Q: The target is a carboxymuconolactone decarboxylase-like domain-containing protein, with this sequence: MRPKSLNRPSIRSEHMARTPTVTRDRIPEKYREAFDHEVAISKNAMENGPGSVMINSPEMRKRANHLVFYFREESELPQNIQEMVMIMTARAKDCQYIWFAHAARARKEGISDAFVDALRDKKPLPKLQGAEQIVVDYATELFGTNRVSDATFKTAIDHFGALLLTELTTMMGYYSMLALNVNAFEVDVPTGGEAPLLV

The starting nanobody is: DVQLVESGGGLVQPGGSLRLSCAASESISERGAIAWYRQGPGEQRELVAVIMYRGSTNYADSVKGRFTISRDNAKNMVYLLMSNLRPEDTAVYYCNRIFSEPWGQGTQVTVSS

The two are predicted to dock like this:
Amino acid sequence: MRPKSLNRPSIRSEHMARTPTVTRDRIPEKYREAFDHEVAISKNAMENGPGSVMINSPEMRKRANHLVFYFREESELPQNIQEMVMIMTARAKDCQYIWFAHAARARKEGISDAFVDALRDKKPLPKLQGAEQIVVDYATELFGTNRVSDATFKTAIDHFGALLLTELTTMMGYYSMLALNVNAFEVDVPTGGEAPLLV
Amino acid sequence: DVQLVESGGGLVQPGGSLRLSCAASESISERGAIAWYRQGPGEQRELVAVIMYRGSTNYADSVKGRFTISRDNAKNMVYLLMSNLRPEDTAVYYCNRIFSEPWGQGTQVTVSS
């Protein structure tokens, strides 16, 4: 086995992640049905991202995926708002993987390049318009202080209503949970594409 | 409570084709990802194909290139087109939401000469 001196993470995890790539035979028999389900519904379920850590506990991962599939398949939160939440969470948690996965998508969904670049580089954030700015103010306060001021909350609840604001807030928590897994287990971050967060 | 009803199974010769249907009582587009599963005699149920709300698909390796999942939102239908069928495709086929516990009756597909 070669020592870890490579300039870039491999597509296959070797010594970069703190735990070995999960294989079916490592999973206790009572969890194999959940494991097989999770592998079948996701490409690369064992190879990268927070899912590659969470698959160590297949039943827990299955239940977590039930929630994220609600956001992906059923939620009425607009896609640009979801991407904003994800990149704000990546910034707040210094999570390179979530940033890599979502920064380019945020640009594609219409989040301005100036904003994404400023967020990446820890620079003053340019003003946005409408719901995007509401999310920025809400997430900045909540991640920064663990509270939301009365004025910011009123603006957010008036715009989104209780249903969507609850989903937005829960999504911040969900992606924070994913960030903890990726950061703690030191999951490889692919190279190329989007420039990494300044940490 | 949304009900999903499978139909279209039958007896078919090896190399043949069959289209399974999954009918929903309300709009499938509001109900998340839908998958086809199968269970052969004495075997565990396995997912064979999934279609997401926004239309992306994934397939088990054993059926990739032979099976096609699709949806028709106007008719509240999800379909599984099975081509180049083999005896090992013999199973009861079920459609379900990918995280749902209750299963329907399924539809039997038998591939034999």

A: All structures and binding effects here are computed, not measured.

Q: Numbering each chain sequentially, binder Y53 in CDR2 rests against target E73 and hydrogen-bonds to it through the backbone. Is predicted binding lower or higher after Y53V?

A: Essentially the same. Valine keeps both contacts, so the aromatic ring seems dispensable. The starting design remains the baseline.

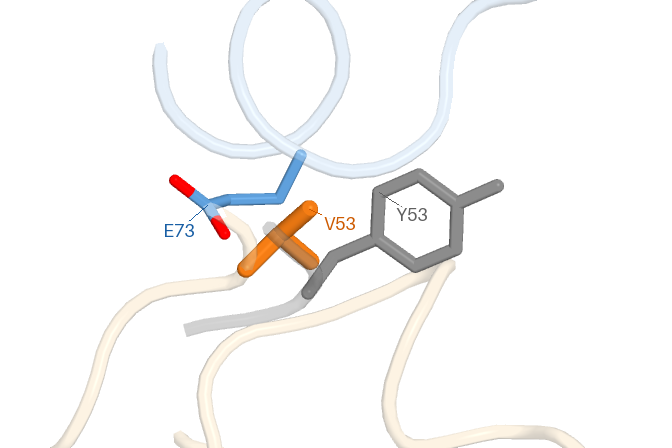
Y53V beside target E73, with the old side chain in gray, the new one in orange and the target in blue. The close-ups each come from a single predicted structure, whose polar contacts are dashed; a bond that most other predictions lack is treated as absent in the text.

Q: Binder R31 in CDR1 only grazes target E74. Is the R31N mutant predicted to bind more strongly or more weakly than the baseline?

A: More weakly, and it has no reliable pose. Arginine's reach and positive charge may matter near this acidic stretch, even with little direct contact.

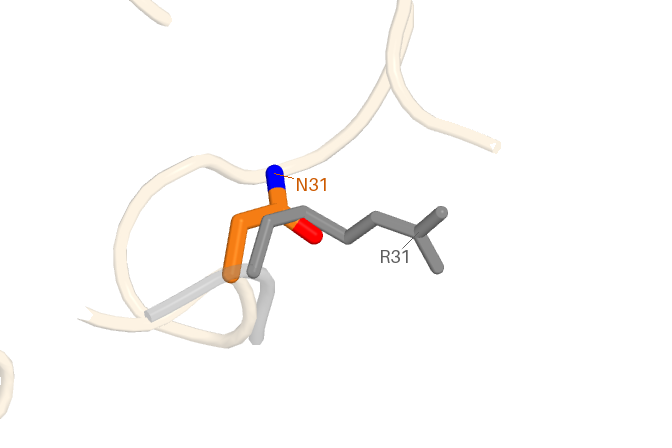
R31N laid onto the earlier design's pose, with no target residue close enough to draw.

Q: Is Y53E, replacing the tyrosine that lies against target E73, expected to increase affinity?

A: No, a decrease is expected, and the binding pose becomes uncertain. Since neutral valine is tolerated here, the likely problem is a negative charge next to that of E73.

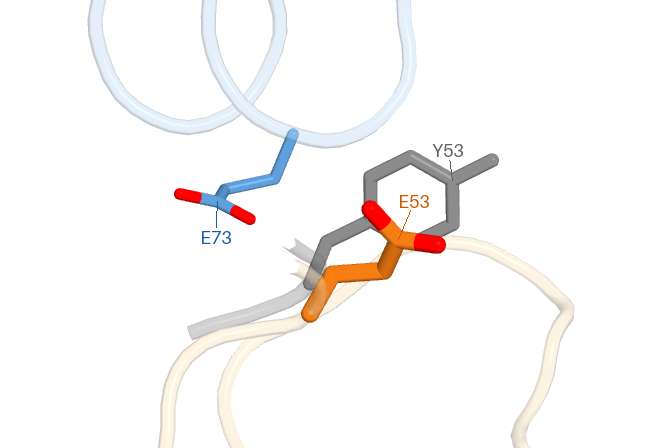
Y53E with target E73.

Q: Binder I98 in CDR3 sits against target I41 and F69, and its backbone hydrogen-bonds to target H37. Does I98G look favourable or unfavourable for binding?

A: Unfavourable in the prediction, with no dependable pose. Glycine removes the side chain covering that hydrophobic patch and may also loosen the loop.

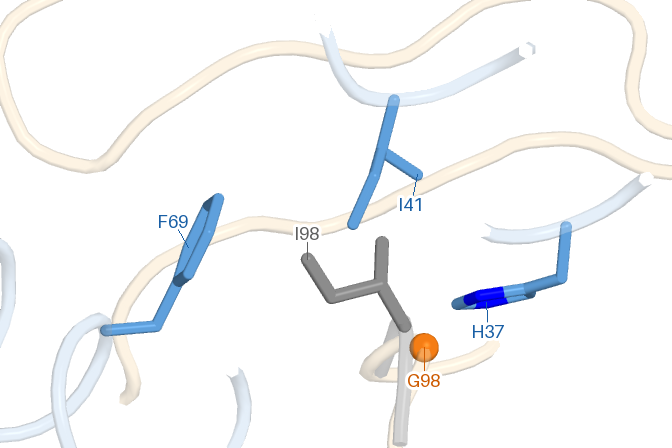
I98G laid onto the earlier design's pose, with target H37, I41 and F69.

Q: Binder R54 in CDR2 brushes target E73 and Q79. Is modelled binding lower or higher after R54H?

A: Lower, and the mutant cannot be placed with confidence. Histidine is shorter and mostly uncharged, so it may forfeit an attraction to the target's glutamates.

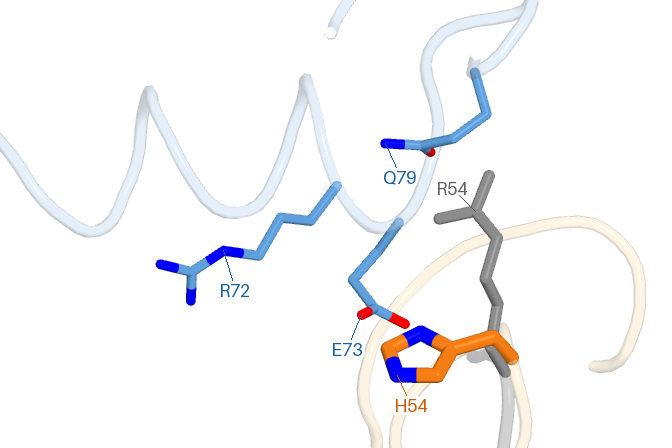
R54H with target R72, E73 and Q79.

Q: Binder A33 in CDR1 lightly touches target F69 and E73, while binder M52 in CDR2 packs against both. Is A33T+M52F a stronger or weaker binder in the prediction?

A: Stronger, and it becomes the baseline. Binder T33 hydrogen-bonds to E73 through both backbone and side chain, and F52 lies against target I41 and F69, though binder Y53 loses its backbone bond to E73. A hydroxyl suits the glutamate and an aromatic ring suits the hydrophobic patch, but their separate contributions are unknown.

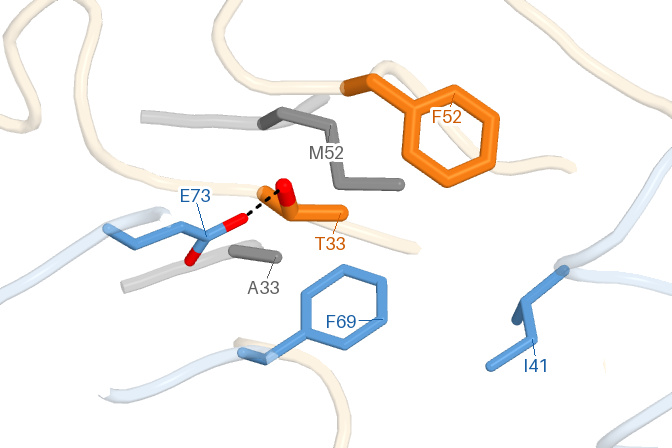
A33T+M52F with target I41, F69 and E73.

Q: Binder Y53 now leans on target R72 and E73. Is Y53P expected to increase affinity?

A: Yes, an increase is expected, and P53 joins the baseline. Proline hardly touches E73, but binder R31 gains hydrogen bonds to the backbone of target R72 and E73 and settles against E74. Proline may shape CDR2 so that neighbouring CDR1 fits better. With the tyrosine's backbone bond already gone, there is probably little to lose.

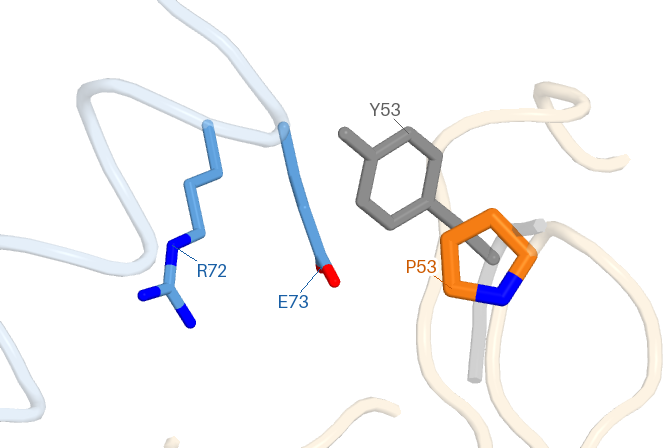
Y53P with target R72 and E73.

Q: Binder F99 in CDR3 contacts target H37, I41, N65, H66 and F69, with a backbone hydrogen bond to H66. Is F99N predicted to be favourable or unfavourable?

A: Unfavourable. Asparagine keeps only the contacts with H66. Binder Y37 gains a hydrogen bond and packing with target H37, while binder R97 loses its bond to the target E73 backbone. A small polar side chain probably cannot fill the space the ring occupies.

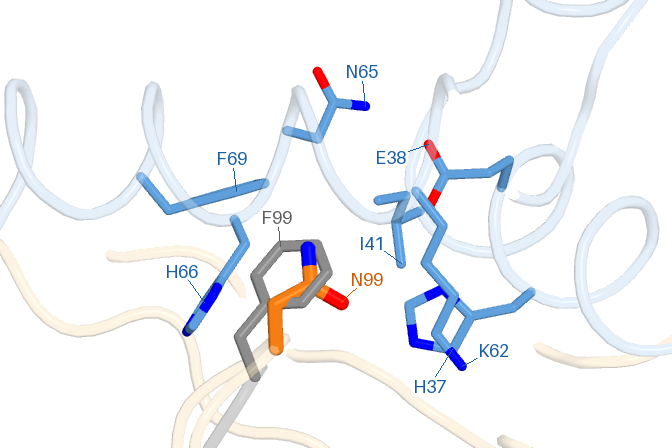
F99N with target H37, E38, I41, K62, N65, H66 and F69.

Q: Binder N58 in CDR2 hydrogen-bonds to the backbone of target A40 and rests on A40 and K43. Is computed binding lower or higher after N58Y?

A: Lower. Tyrosine still touches A40 but loses the hydrogen bond and the K43 contact. The compact amide seems better suited to reaching the target's backbone.

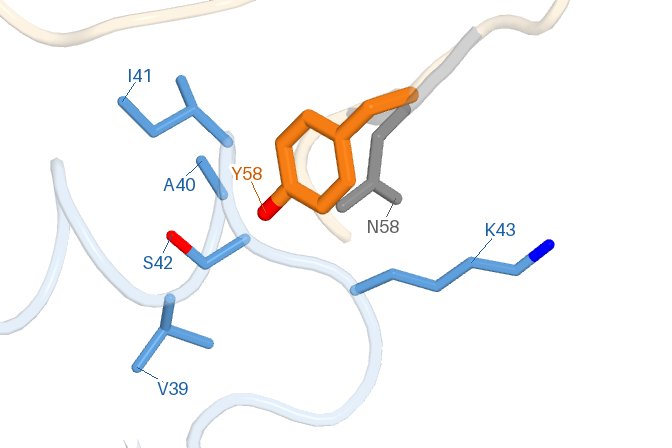
N58Y with target V39, A40, I41, S42 and K43.

Q: Binder G32 in CDR1 has only a glancing contact with target E73. Should G32Y bind more strongly or more weakly than the baseline?

A: More strongly, by prediction, so it is carried forward. The tyrosine also just skims E73. Binder R97 gains a salt bridge with target E74, but binder R31 and R97 lose their bonds to the E73 backbone, R31 comes away from E74, and binder R54 nears the like-charged target R105. Replacing glycine may steady the loop, though these mixed changes do not clearly explain the gain.

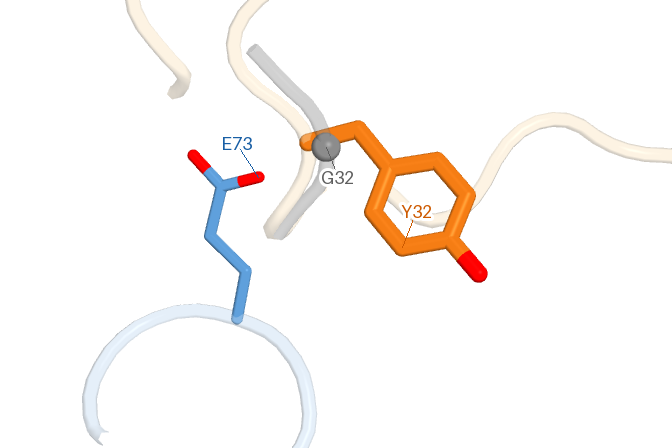
G32Y with target E73.

Q: Binder I34 in CDR1 makes no lasting contact with the target. Is I34L expected to increase affinity?

A: Yes, an increase is expected, and this is the new baseline. Leucine makes no steady contact either, but binder L47, F52 and N58 gain packing against target A40, F69 and I41, respectively. This position usually points into a nanobody's core, so it may subtly reposition the binding face.

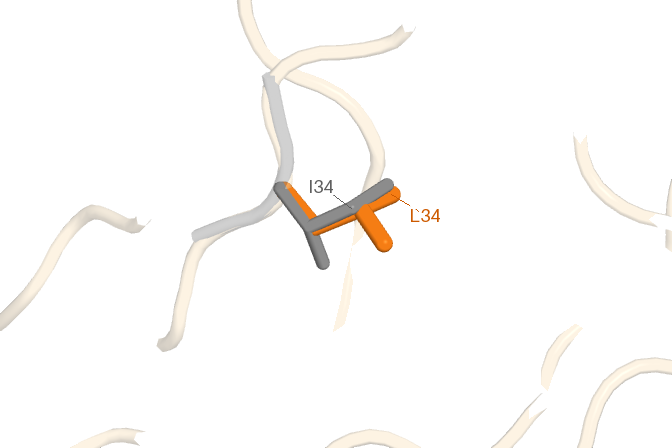
I34L, with no target residue close enough to draw.

Q: Binder V50 in CDR2 sits at the edge of contact with target A40 and I41. Does V50M look favourable or unfavourable?

A: Strongly unfavourable in the prediction. Methionine reaches I41, but binder F52 loses its packing there. Binder N58 trades its bond to the target V39 backbone for one to I41 and no longer rests on A40. The longer side chain seems to crowd its neighbours.

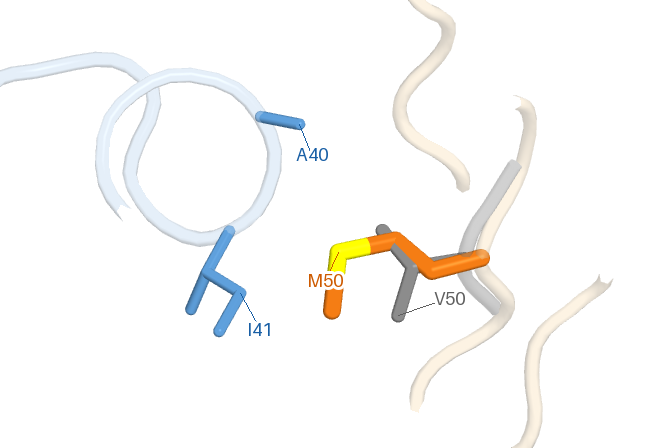
V50M with target A40 and I41.

Q: Binder R31 now hydrogen-bonds to the backbone of target R72 and S75 and lies along E73 and E74. Binder E101 in CDR3 has no steady target contact. Is predicted binding lower or higher after R31K+E101K?

A: Much lower. K31 only grazes R72 and E73, and K101 stays out of contact. Binder I98 gains packing on target H37, but binder Q44 loses its hydrogen bond to target E33, and binder F52 and N58 slip off target F69 and I41. Lysine may be unable to reproduce arginine's multiple hydrogen bonds, though E101K could share the blame.

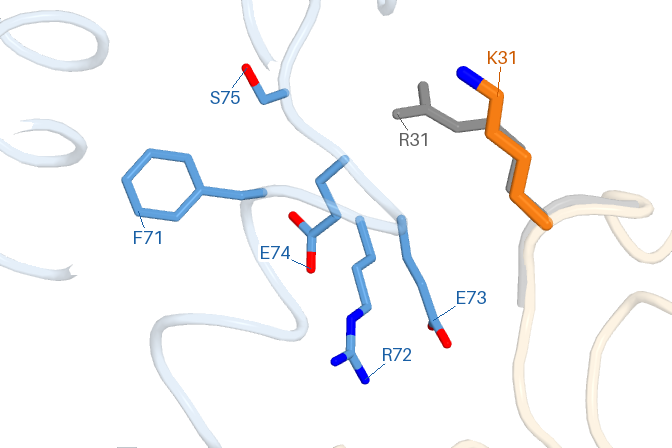
R31K with target F71, R72, E73, E74 and S75.

Q: In this baseline, binder N58 bonds to the backbone of target V39 and A40 and fits against A40, I41 and K43. Is N58D predicted to be a stronger or weaker binder?

A: Far weaker. Aspartate only brushes V39, A40 and K43. Binder Y37 also loses its hold on target H37, and binder F52 its contact with target F69. Aspartate matches asparagine in size but cannot donate hydrogen bonds to backbone carbonyls. Taken with N58Y, this suggests a need for both small size and a donor.

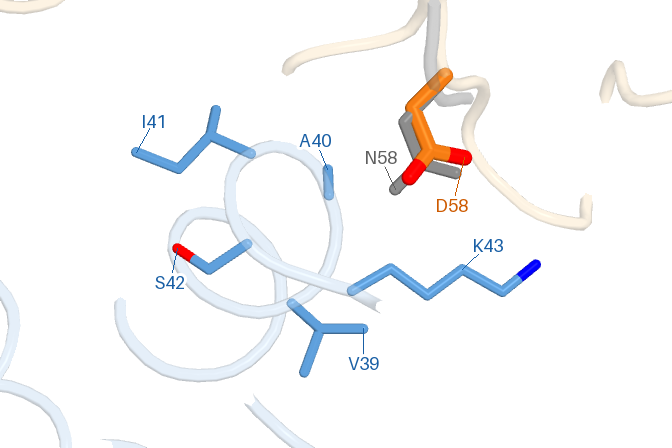
N58D with target V39, A40, I41, S42 and K43.

Q: Binder Y59 in CDR2 makes faint contact with target A40. Is Y59M expected to increase affinity?

A: No, a decrease is expected. Methionine has no lasting target contact. Binder F99 gains packing on target K62, but binder Q44, L47 and F52 lose contacts with target E33, A40 and F69, respectively. The tyrosine may help support the binding face.

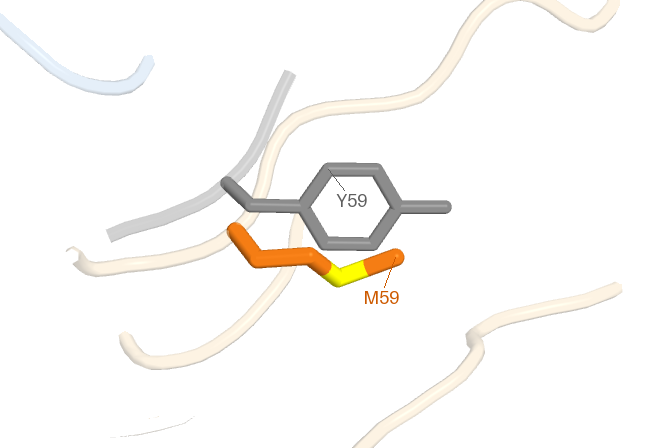
Y59M, with no target residue close enough to draw.

Q: Which design is best overall?

A: The one carrying G32Y+A33T+I34L+M52F+Y53P. It is predicted to bind far better than the start, with moderate confidence in its interface.

Its sequence is: DVQLVESGGGLVQPGGSLRLSCAASESISERYTLAWYRQGPGEQRELVAVIFPRGSTNYADSVKGRFTISRDNAKNMVYLLMSNLRPEDTAVYYCNRIFSEPWGQGTQVTVSS

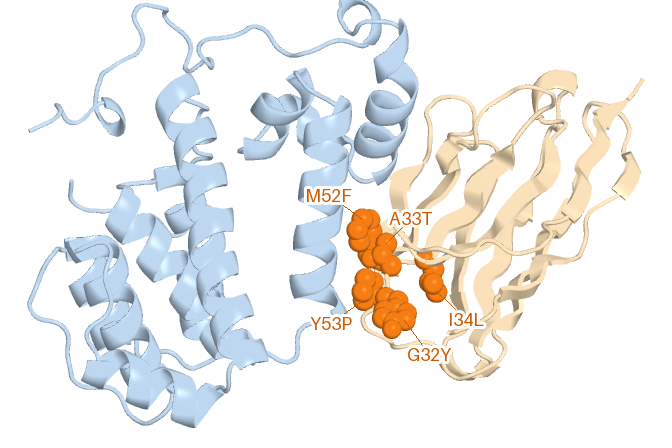
The final complex, with the target in pale blue, the binder in pale orange and side chains that differ from the start as orange spheres.

Q: What does this target want from a binder?

A: The predictions favour large hydrophobic side chains over target I41 and F69, supplied by binder F52, I98 and F99. Along target R72 to S75, they favour hydrogen-bond donors and positive charge: binder R31 bonds to the backbone, T33 to E73, and R97 forms salt bridges with E73 and E74. The backbone of target V39 and A40 suits a small neutral donor, binder N58. From the binder's framework, Y37 bonds to target H37, Q44 bonds to target E33, and L47 covers target H37, A40 and I41.

Binder positions with little direct contact also count, with Y32, L34, P53, R54 and Y59 preferred. The predictions argue against acidic side chains at binder 53 or 58, extra bulk at 50 or 58, small replacements at 98 or 99, and giving up the arginine at 31.